# A nanobody against DNA polymerase III subunit chi

The nanobody covers a patch of loops and helices on DNA polymerase III subunit chi from an unclassified Ferrovum. This surface mixes tryptophans, prolines and aliphatic side chains with several acidic residues.

Target: MTRIDFYTHVKDQVLVAQKLIQKAWEQKKTIWVRTATQHQAETLDALLWQINPTSVIPHCLSNDPIANEVPIVIDCAGQTPWHHDCLVNLHPERFDYFARFQRLLEIVSIDEQDRQAARLRFQYYRDRGFEIYTHDLSRK

Starting nanobody: EVQLVESGGGLVQAGGSLGLSCSASGLTFSSYIMGWYRQAPGKQREFVARINYSDRTNYADTVKGRFTISRDNAKNTVYLQMNSLKPEDTAVYYCSSVSVRGEQYWGQGTLVTVSS

Modelled complex:
Amino acid sequence: MTRIDFYTHVKDQVLVAQKLIQKAWEQKKTIWVRTATQHQAETLDALLWQINPTSVIPHCLSNDPIANEVPIVIDCAGQTPWHHDCLVNLHPERFDYFARFQRLLEIVSIDEQDRQAARLRFQYYRDRGFEIYTHDLSRK
Amino acid sequence: EVQLVESGGGLVQAGGSLGLSCSASGLTFSSYIMGWYRQAPGKQREFVARINYSDRTNYADTVKGRFTISRDNAKNTVYLQMNSLKPEDTAVYYCSSVSVRGEQYWGQGTLVTVSS
Repeated sequence: MTRIDFYTHVKDQVLVAQKLIQKAWEQKKTIWVRTATQHQAETLDALLWQINPTSVIPHCLSNDPIANEVPIVIDCAGQTPWHHDCLVNLHPERFDYFARFQRLLEIVSIDEQDRQAARLRFQYYRDRGFEIYTHDLSRK
Repeated sequence: EVQLVESGGGLVQAGGSLGLSCSASGLTFSSYIMGWYRQAPGKQREFVARINYSDRTNYADTVKGRFTISRDNAKNTVYLQMNSLKPEDTAVYYCSSVSVRGEQYWGQGTLVTVSS
């Protein structure tokens, strides 16, 4: 049964994703990240390399030859995941494999188109009886 | 099991260059993230450079443009080329490795002294 957490009114989706990935990694979870664009995937990949100078978390893009051995994978293509602890979603469309994961973290930006897409995903999960929690990050 | 041995440290004049190397054993080198850290007297250990599986690099701002990290998977060796050295680069330099499970290993360090 997938637990779903929405993080809403996010100004910087990549930065919030990095923080959620770091927290899940500290709990020894595998993380699958779905991004909306290749540019977003590469930006998150670069951020994870630089954000913590005292330690580095093992991660790669899904097209990396070593990706099937790496616990944190960043994917833009929507391919079938091979680990299922945590899904971090930045993509406006629902991920077809979301229910395979123990936990889904939905990151919704302040952009109106992104918020509209997220309402459709929220309604889909609610209508199917998933446990949903909402975290409004609009506080500055 | 995992052993990291640094070499190449020494005394160099400001503005000079020095190459460090780190030999790794007891690991499948190509699947490790490799890096260099340094610790100056009286200071905390700080990040210098790291290199991942696909040769993607990251550098501390204080060394960008002067230092270059590289790896040779056939020799199980990571390198740090240090150019335009400054007295503030004086430190013990440590090799580091991180496994796919996130386990971090350290070498014993090699001293670099930059004189003015």

All structures here are computed, and every outcome reflects a model's assessment of the interface rather than a measurement. Numbering runs sequentially along each chain, without an antibody scheme. Substitutions are in the binder, and the residues they contact are the target's. The working design is the best one so far.

## Round 1: N58L+V100P

Asn58 in CDR2 rests on Trp49, and Val100 in CDR3 grazes the Pro58 region. Does this pair leave predicted binding better or worse than the start?

Prediction: Far better, and both substitutions are kept. Leu58 reaches Gln50 and Pro53 as well as Trp49, probably burying more nonpolar surface. Pro100 makes only light contact.

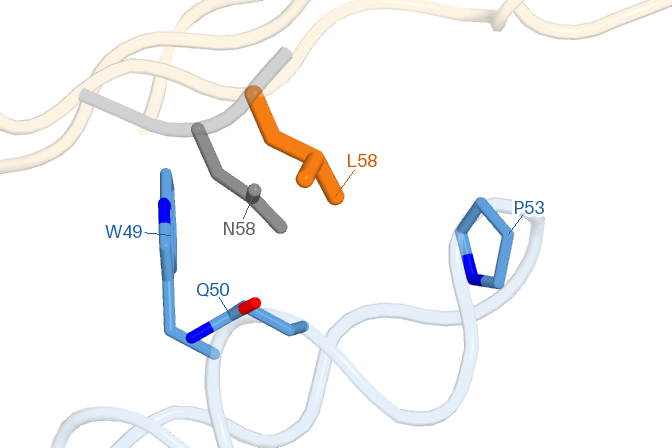
N58L near Trp49, Gln50 and Pro53, with the old side chain gray, the new one orange and target residues blue. These views use one predicted model apiece and draw its polar contacts as dashes; some don't hold up in repeat predictions, and the text doesn't count them.

## Round 2: T57S+G102Y

The backbone of Thr57 in CDR2 hydrogen-bonds to Trp49, and Gly102 in CDR3 brushes Trp25 and Pro58. Is the modelled association less stable with this pair?

Prediction: Yes, so neither is kept. Ser57 retains the backbone bond, while Tyr102 meets Trp25, Lys28 and Pro71 and bonds to the Lys29 backbone. These added contacts do not explain the decline.

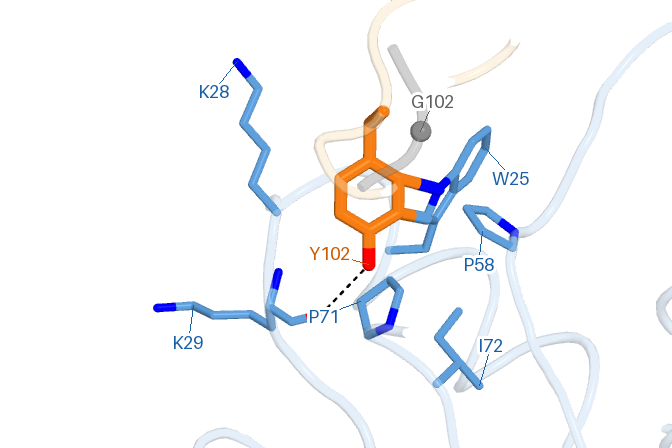
G102Y near target Trp25, Lys28, Lys29 and Pro71.

## Round 3: R101P

Arg101 in CDR3 skims Trp25 and Pro58. Is proline likely to harm binding?

Prediction: No, it is likely neutral, and Arg101 stays. Pro101 also brushes Glu69 and Pro71, but its contacts are probably too light to matter.

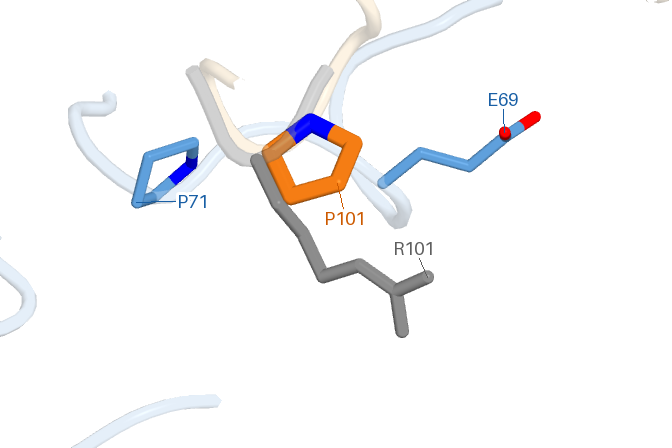
R101P near target Glu69 and Pro71.

## Round 4: I33F+Y53I

Ile33 in CDR1 lies against Trp49 and Val56, and Tyr53 in CDR2 against Ile66. How should this variant rank against the working design?

Prediction: About level, so it is set aside. Phe33 trades Val56 for Ile66 and Val70, and Ile53 keeps Ile66. The pose shifts: binder Asn52 gains a hydrogen bond to Asp64, while binder Arg50 loses bonds to the target backbone. Gains and losses may cancel.

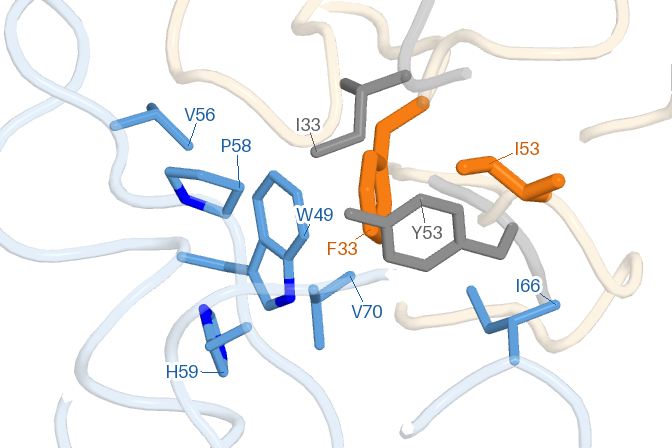
I33F+Y53I near target Trp49, Val56, Ile66 and Val70.

## Round 5: I33T

Ile33 still contacts Trp49 and Val56. Does threonine leave predicted binding better or worse?

Prediction: Better, and it is kept. Thr33 holds both contacts, and binder Tyr53 now touches and hydrogen-bonds to Asp64. A smaller, polar side chain may let CDR2 settle more favorably.

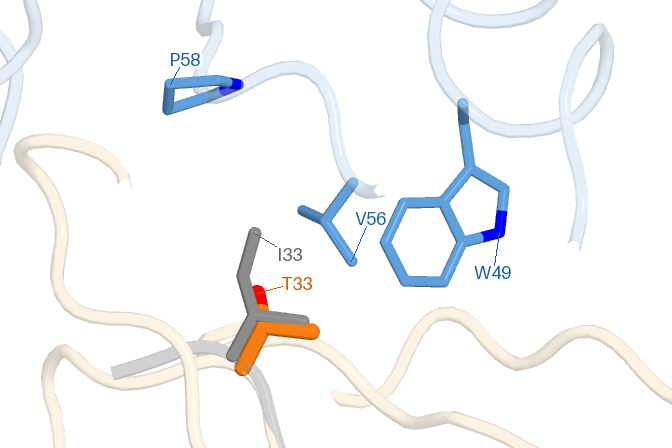
I33T near target Trp49, Val56 and Pro58.

## Round 6: T57W+P100H

Thr57 bonds through its backbone to Trp49, and Pro100 now rests on Glu69. Does this pair destabilize the modelled association?

Prediction: Yes, and both are dropped. Trp57 keeps the backbone bond and His100 adds a hydrogen bond to Glu69, so the contacts leave the loss unexplained.

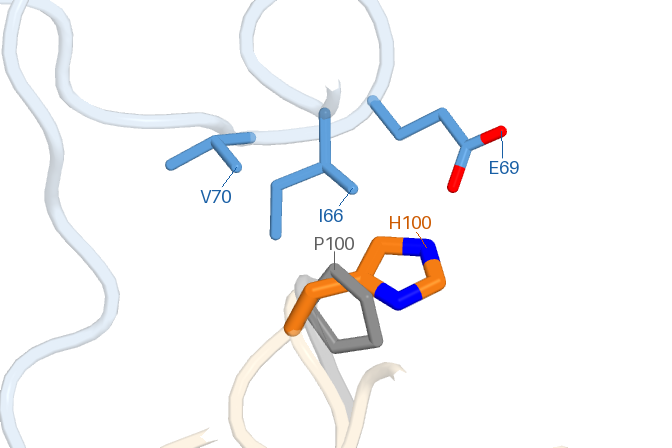
P100H near target Ile66, Glu69 and Val70.

## Round 7: T33I+S99T

Thr33 touches Trp49 and Val56, while Ser99 in CDR3 has no consistent partner. Is this pair likely to harm binding?

Prediction: Yes, it is likely harmful, and neither is kept. Ile33 has the same partners, and Thr99 grazes Pro58. Undoing round 5 is a plausible cause, though Thr99 may contribute.

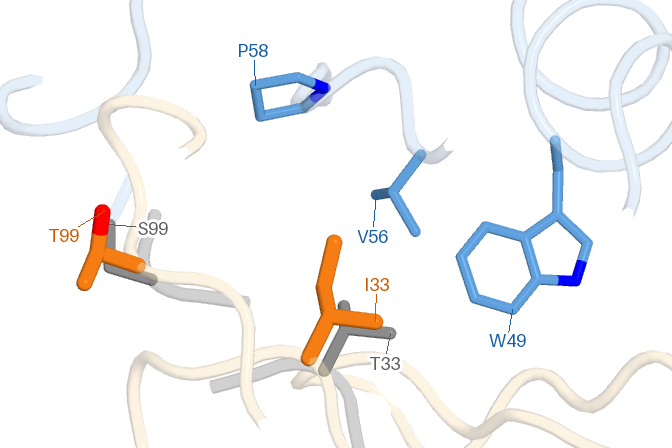
T33I+S99T near target Trp49, Val56 and Pro58.

## Round 8: T33Y+R56V

Thr33 sits against Trp49 and Val56. Arg56 in CDR2 lies on Trp49 and forms a salt bridge with Asp45. Where should this variant rank?

Prediction: Far below the working design, which stands. Tyr33 adds Pro58 and a bond to the His59 backbone, but Val56 keeps only Trp49. The lost salt bridge, the bulk at 33, or both may be responsible.

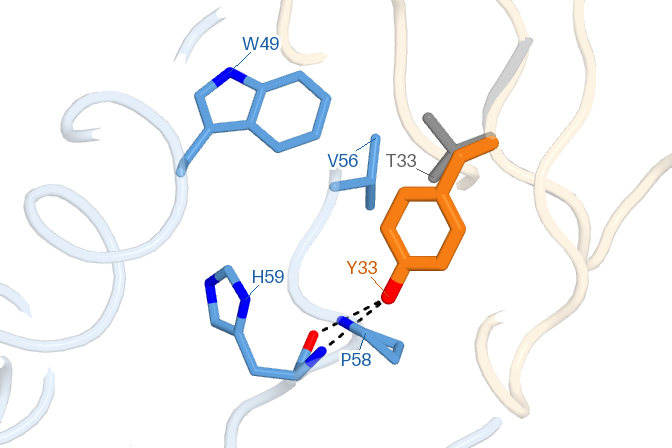
T33Y near target Trp49, Val56, Pro58 and His59.

## Round 9: R50W

Arg50 in CDR2 contacts Trp49 and Val56 and hydrogen-bonds to the target backbone at Trp49, Asn52 and Pro53. Is predicted binding better or worse with tryptophan?

Prediction: Far worse, so Arg50 stays. Trp50 still touches Trp49 and Val56 but loses those bonds. An indole apparently cannot replace arginine's spread of hydrogen-bond donors.

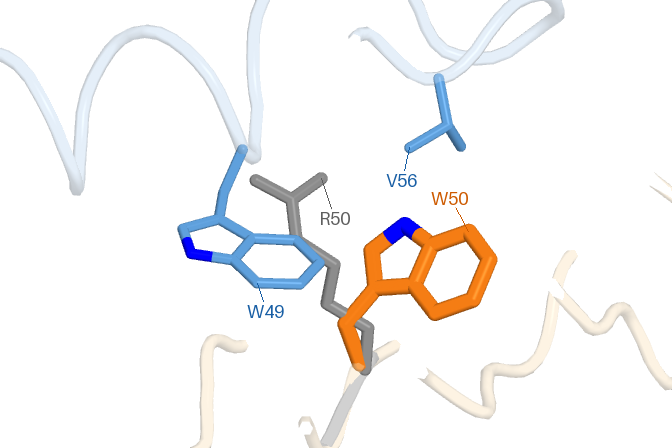
R50W near target Trp49 and Val56, with the old binder laid onto the new pose.

## Round 10: S31T+R101K

Ser31 in CDR1 just reaches Ile66, and Arg101 skims Trp25, Pro58, Glu69 and Pro71. Does this pair make the modelled association less stable?

Prediction: No, it becomes more stable, and both are kept. Thr31 sits more fully against Ile66, plausibly through its added methyl group, while Lys101 keeps the same light contacts. Their contributions cannot be separated.

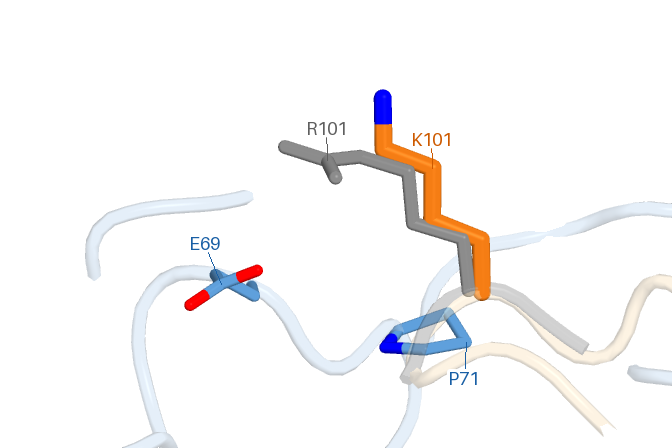
R101K near target Glu69 and Pro71.

## Round 11: T33V+K101R

Thr33 contacts Trp49 and Val56, and Lys101 brushes Trp25, Pro58, Glu69 and Pro71. Is this pair expected to harm binding?

Prediction: Yes, and it is dropped. Val33 keeps both partners, Arg101 leaves Glu69 and Pro71, and binder Tyr53 loses Asp64. Valine resembles threonine in shape, so the hydroxyl may matter, although the change at 101 clouds the comparison.

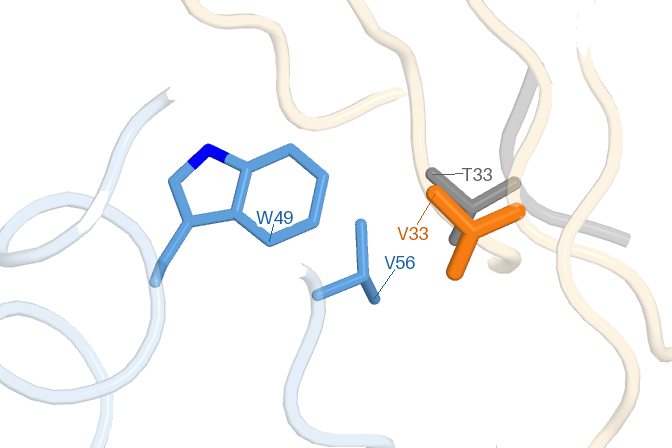
T33V near target Trp49 and Val56.

## Round 12: L58N

Leu58 covers Trp49 and Gln50. How should the asparagine variant rank against the working design?

Prediction: Far below, so Leu58 stays. Asn58 touches only Trp49. This lone reversal shows that leucine matters in its own right, probably by giving the target's helix a broader nonpolar partner.

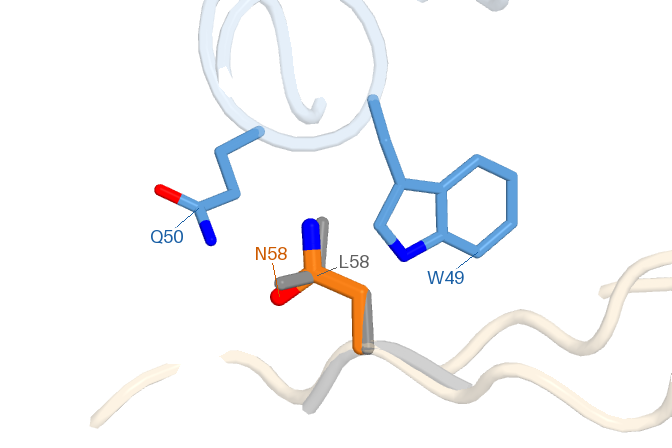
L58N near target Trp49 and Gln50.

## Round 13: R50Y+G102F

Arg50 bonds to the target backbone and touches Trp49 and Val56, while Gly102 grazes Trp25 and Pro58. Does this pair leave predicted binding better or worse?

Prediction: Far worse, and neither is kept. In a different pose, Tyr50 hydrogen-bonds to Asp45 and Trp49, and Phe102 meets Trp49, Pro58 and Val70. Losing arginine's bonds probably contributes, as in round 9.

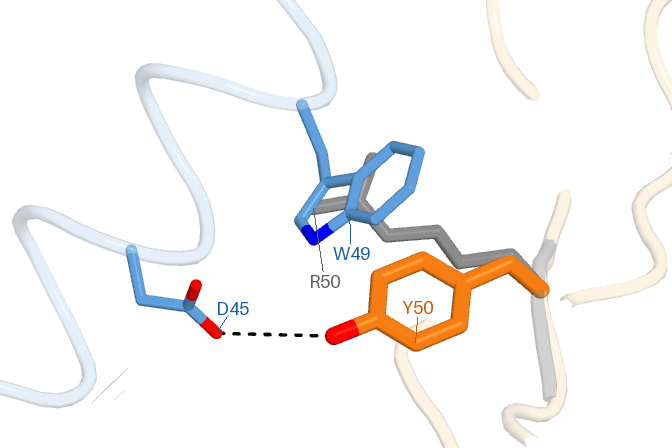
R50Y near target Asp45 and Trp49, with the old binder laid onto the new pose.

## Round 14: N52D+S54K

In the binder's CDR2, Asn52 rests on Trp49 and Ser54 has no lasting contact. Does this pair destabilize the modelled association?

Prediction: No, stability is about the same, and the working design stands. Asp52 keeps Trp49, and Lys54 forms a salt bridge with Asp64. The cost of shedding water from these charges may offset the gain.

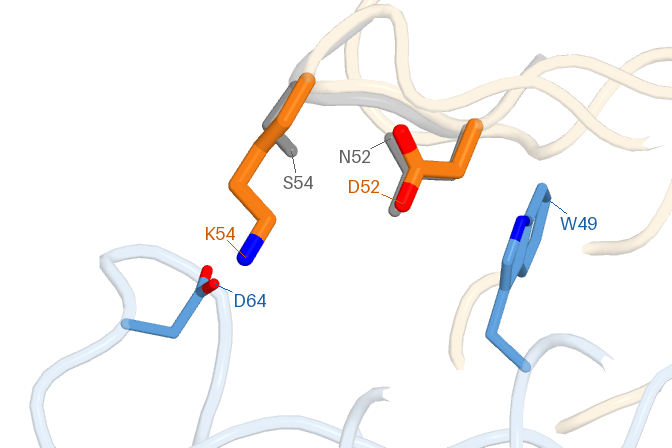
N52D+S54K near target Trp49 and Asp64.

## Round 15: R56L+V98L

Arg56 pairs with Asp45 and lies on Trp49, while Val98 in CDR3 touches target Val56. Are these substitutions likely to harm binding?

Prediction: Yes, severely, and both are dropped. The leucines keep the nonpolar contacts, but the salt bridge disappears. Binder Thr33 also loses Val56, and binder Arg50 its bond to target Asn52. Together with round 8, this suggests the bridge matters, though neither round isolates it.

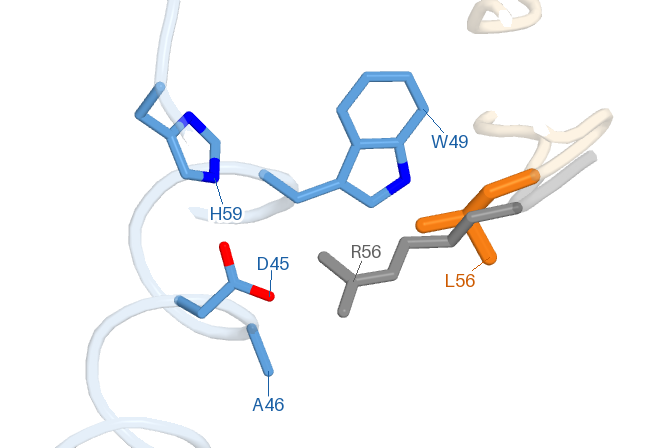
R56L near target Asp45, Ala46 and Trp49.

## Round 16: T33I+L58N

Thr33 meets Trp49 and Val56, and Leu58 meets Trp49 and Gln50. Where should this variant rank?

Prediction: Far below the working design, which stands. Ile33 adds Pro58, but Asn58 only grazes Trp49 and binder Tyr53 loses Asp64. Rounds 5 and 12 suggest that both reversals contribute.

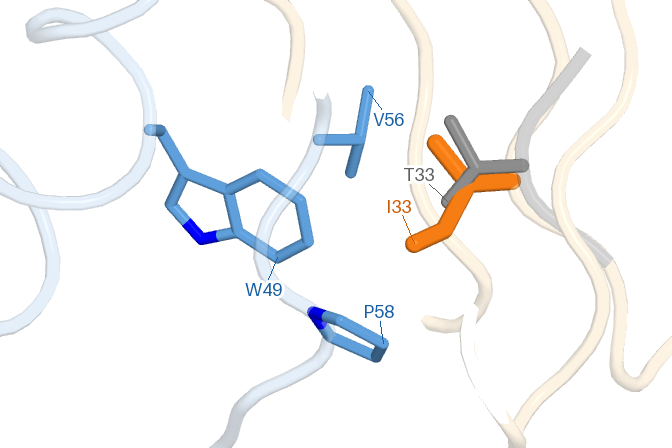
T33I near target Trp49, Val56 and Pro58.

## Round 17: L58R+G102R

Leu58 lies against Trp49 and Gln50, and Gly102 skims Trp25 and Pro58. Do arginines here leave predicted binding better or worse?

Prediction: Far worse, and neither is kept. The binder cannot be placed reliably, so its new contacts are unknown. Putting a charge in place of leucine may be part of the cause.

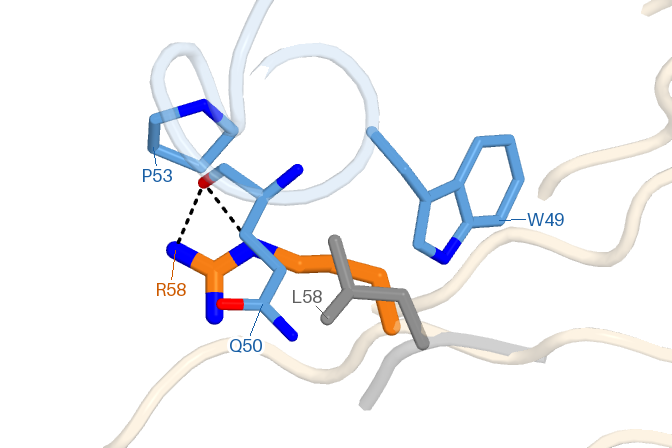
L58R near target Trp49, Gln50 and Pro53.

## What this target wants

The best design comes from round 10 and carries S31T+I33T+N58L+V100P+R101K. It is predicted to bind far better than the start, with a confidently modelled interface.

Final nanobody: EVQLVESGGGLVQAGGSLGLSCSASGLTFSTYTMGWYRQAPGKQREFVARINYSDRTLYADTVKGRFTISRDNAKNTVYLQMNSLKPEDTAVYYCSSVSPKGEQYWGQGTLVTVSS

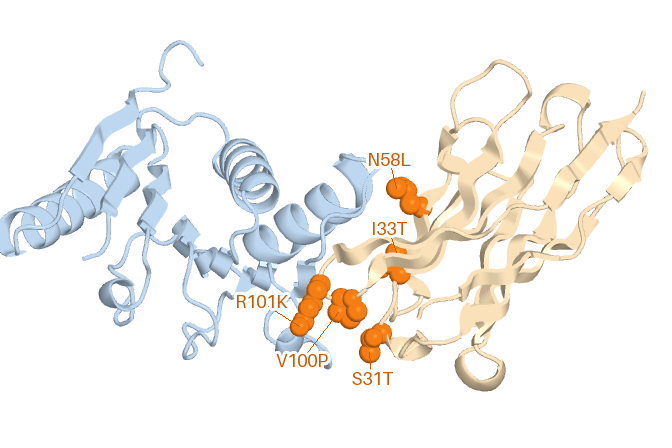
The final complex, with the target pale blue, the binder pale orange and side chains that differ from the start as orange spheres.

The predictions favor a CDR2 gathered around target Trp49. The clearest preferences are arginine at binder position 50 to bond to the target backbone, leucine at 58 to cover Trp49 and Gln50, and small, polar threonine at 33 in CDR1. Arginine at 56, facing Asp45, also appears important. Binder Phe47, Tyr53 and Val98 extend the interface, as do Thr31 and Pro100, whose support, like that of Lys101, comes only from paired substitutions.

The predictions disfavor aromatics at 50, asparagine at 58 and isoleucine at 33. Variants with aliphatic residues at 56, replacements at 57 or large side chains at 102 also rank lower, always alongside another substitution. Extra contacts alone do not reliably improve predicted binding.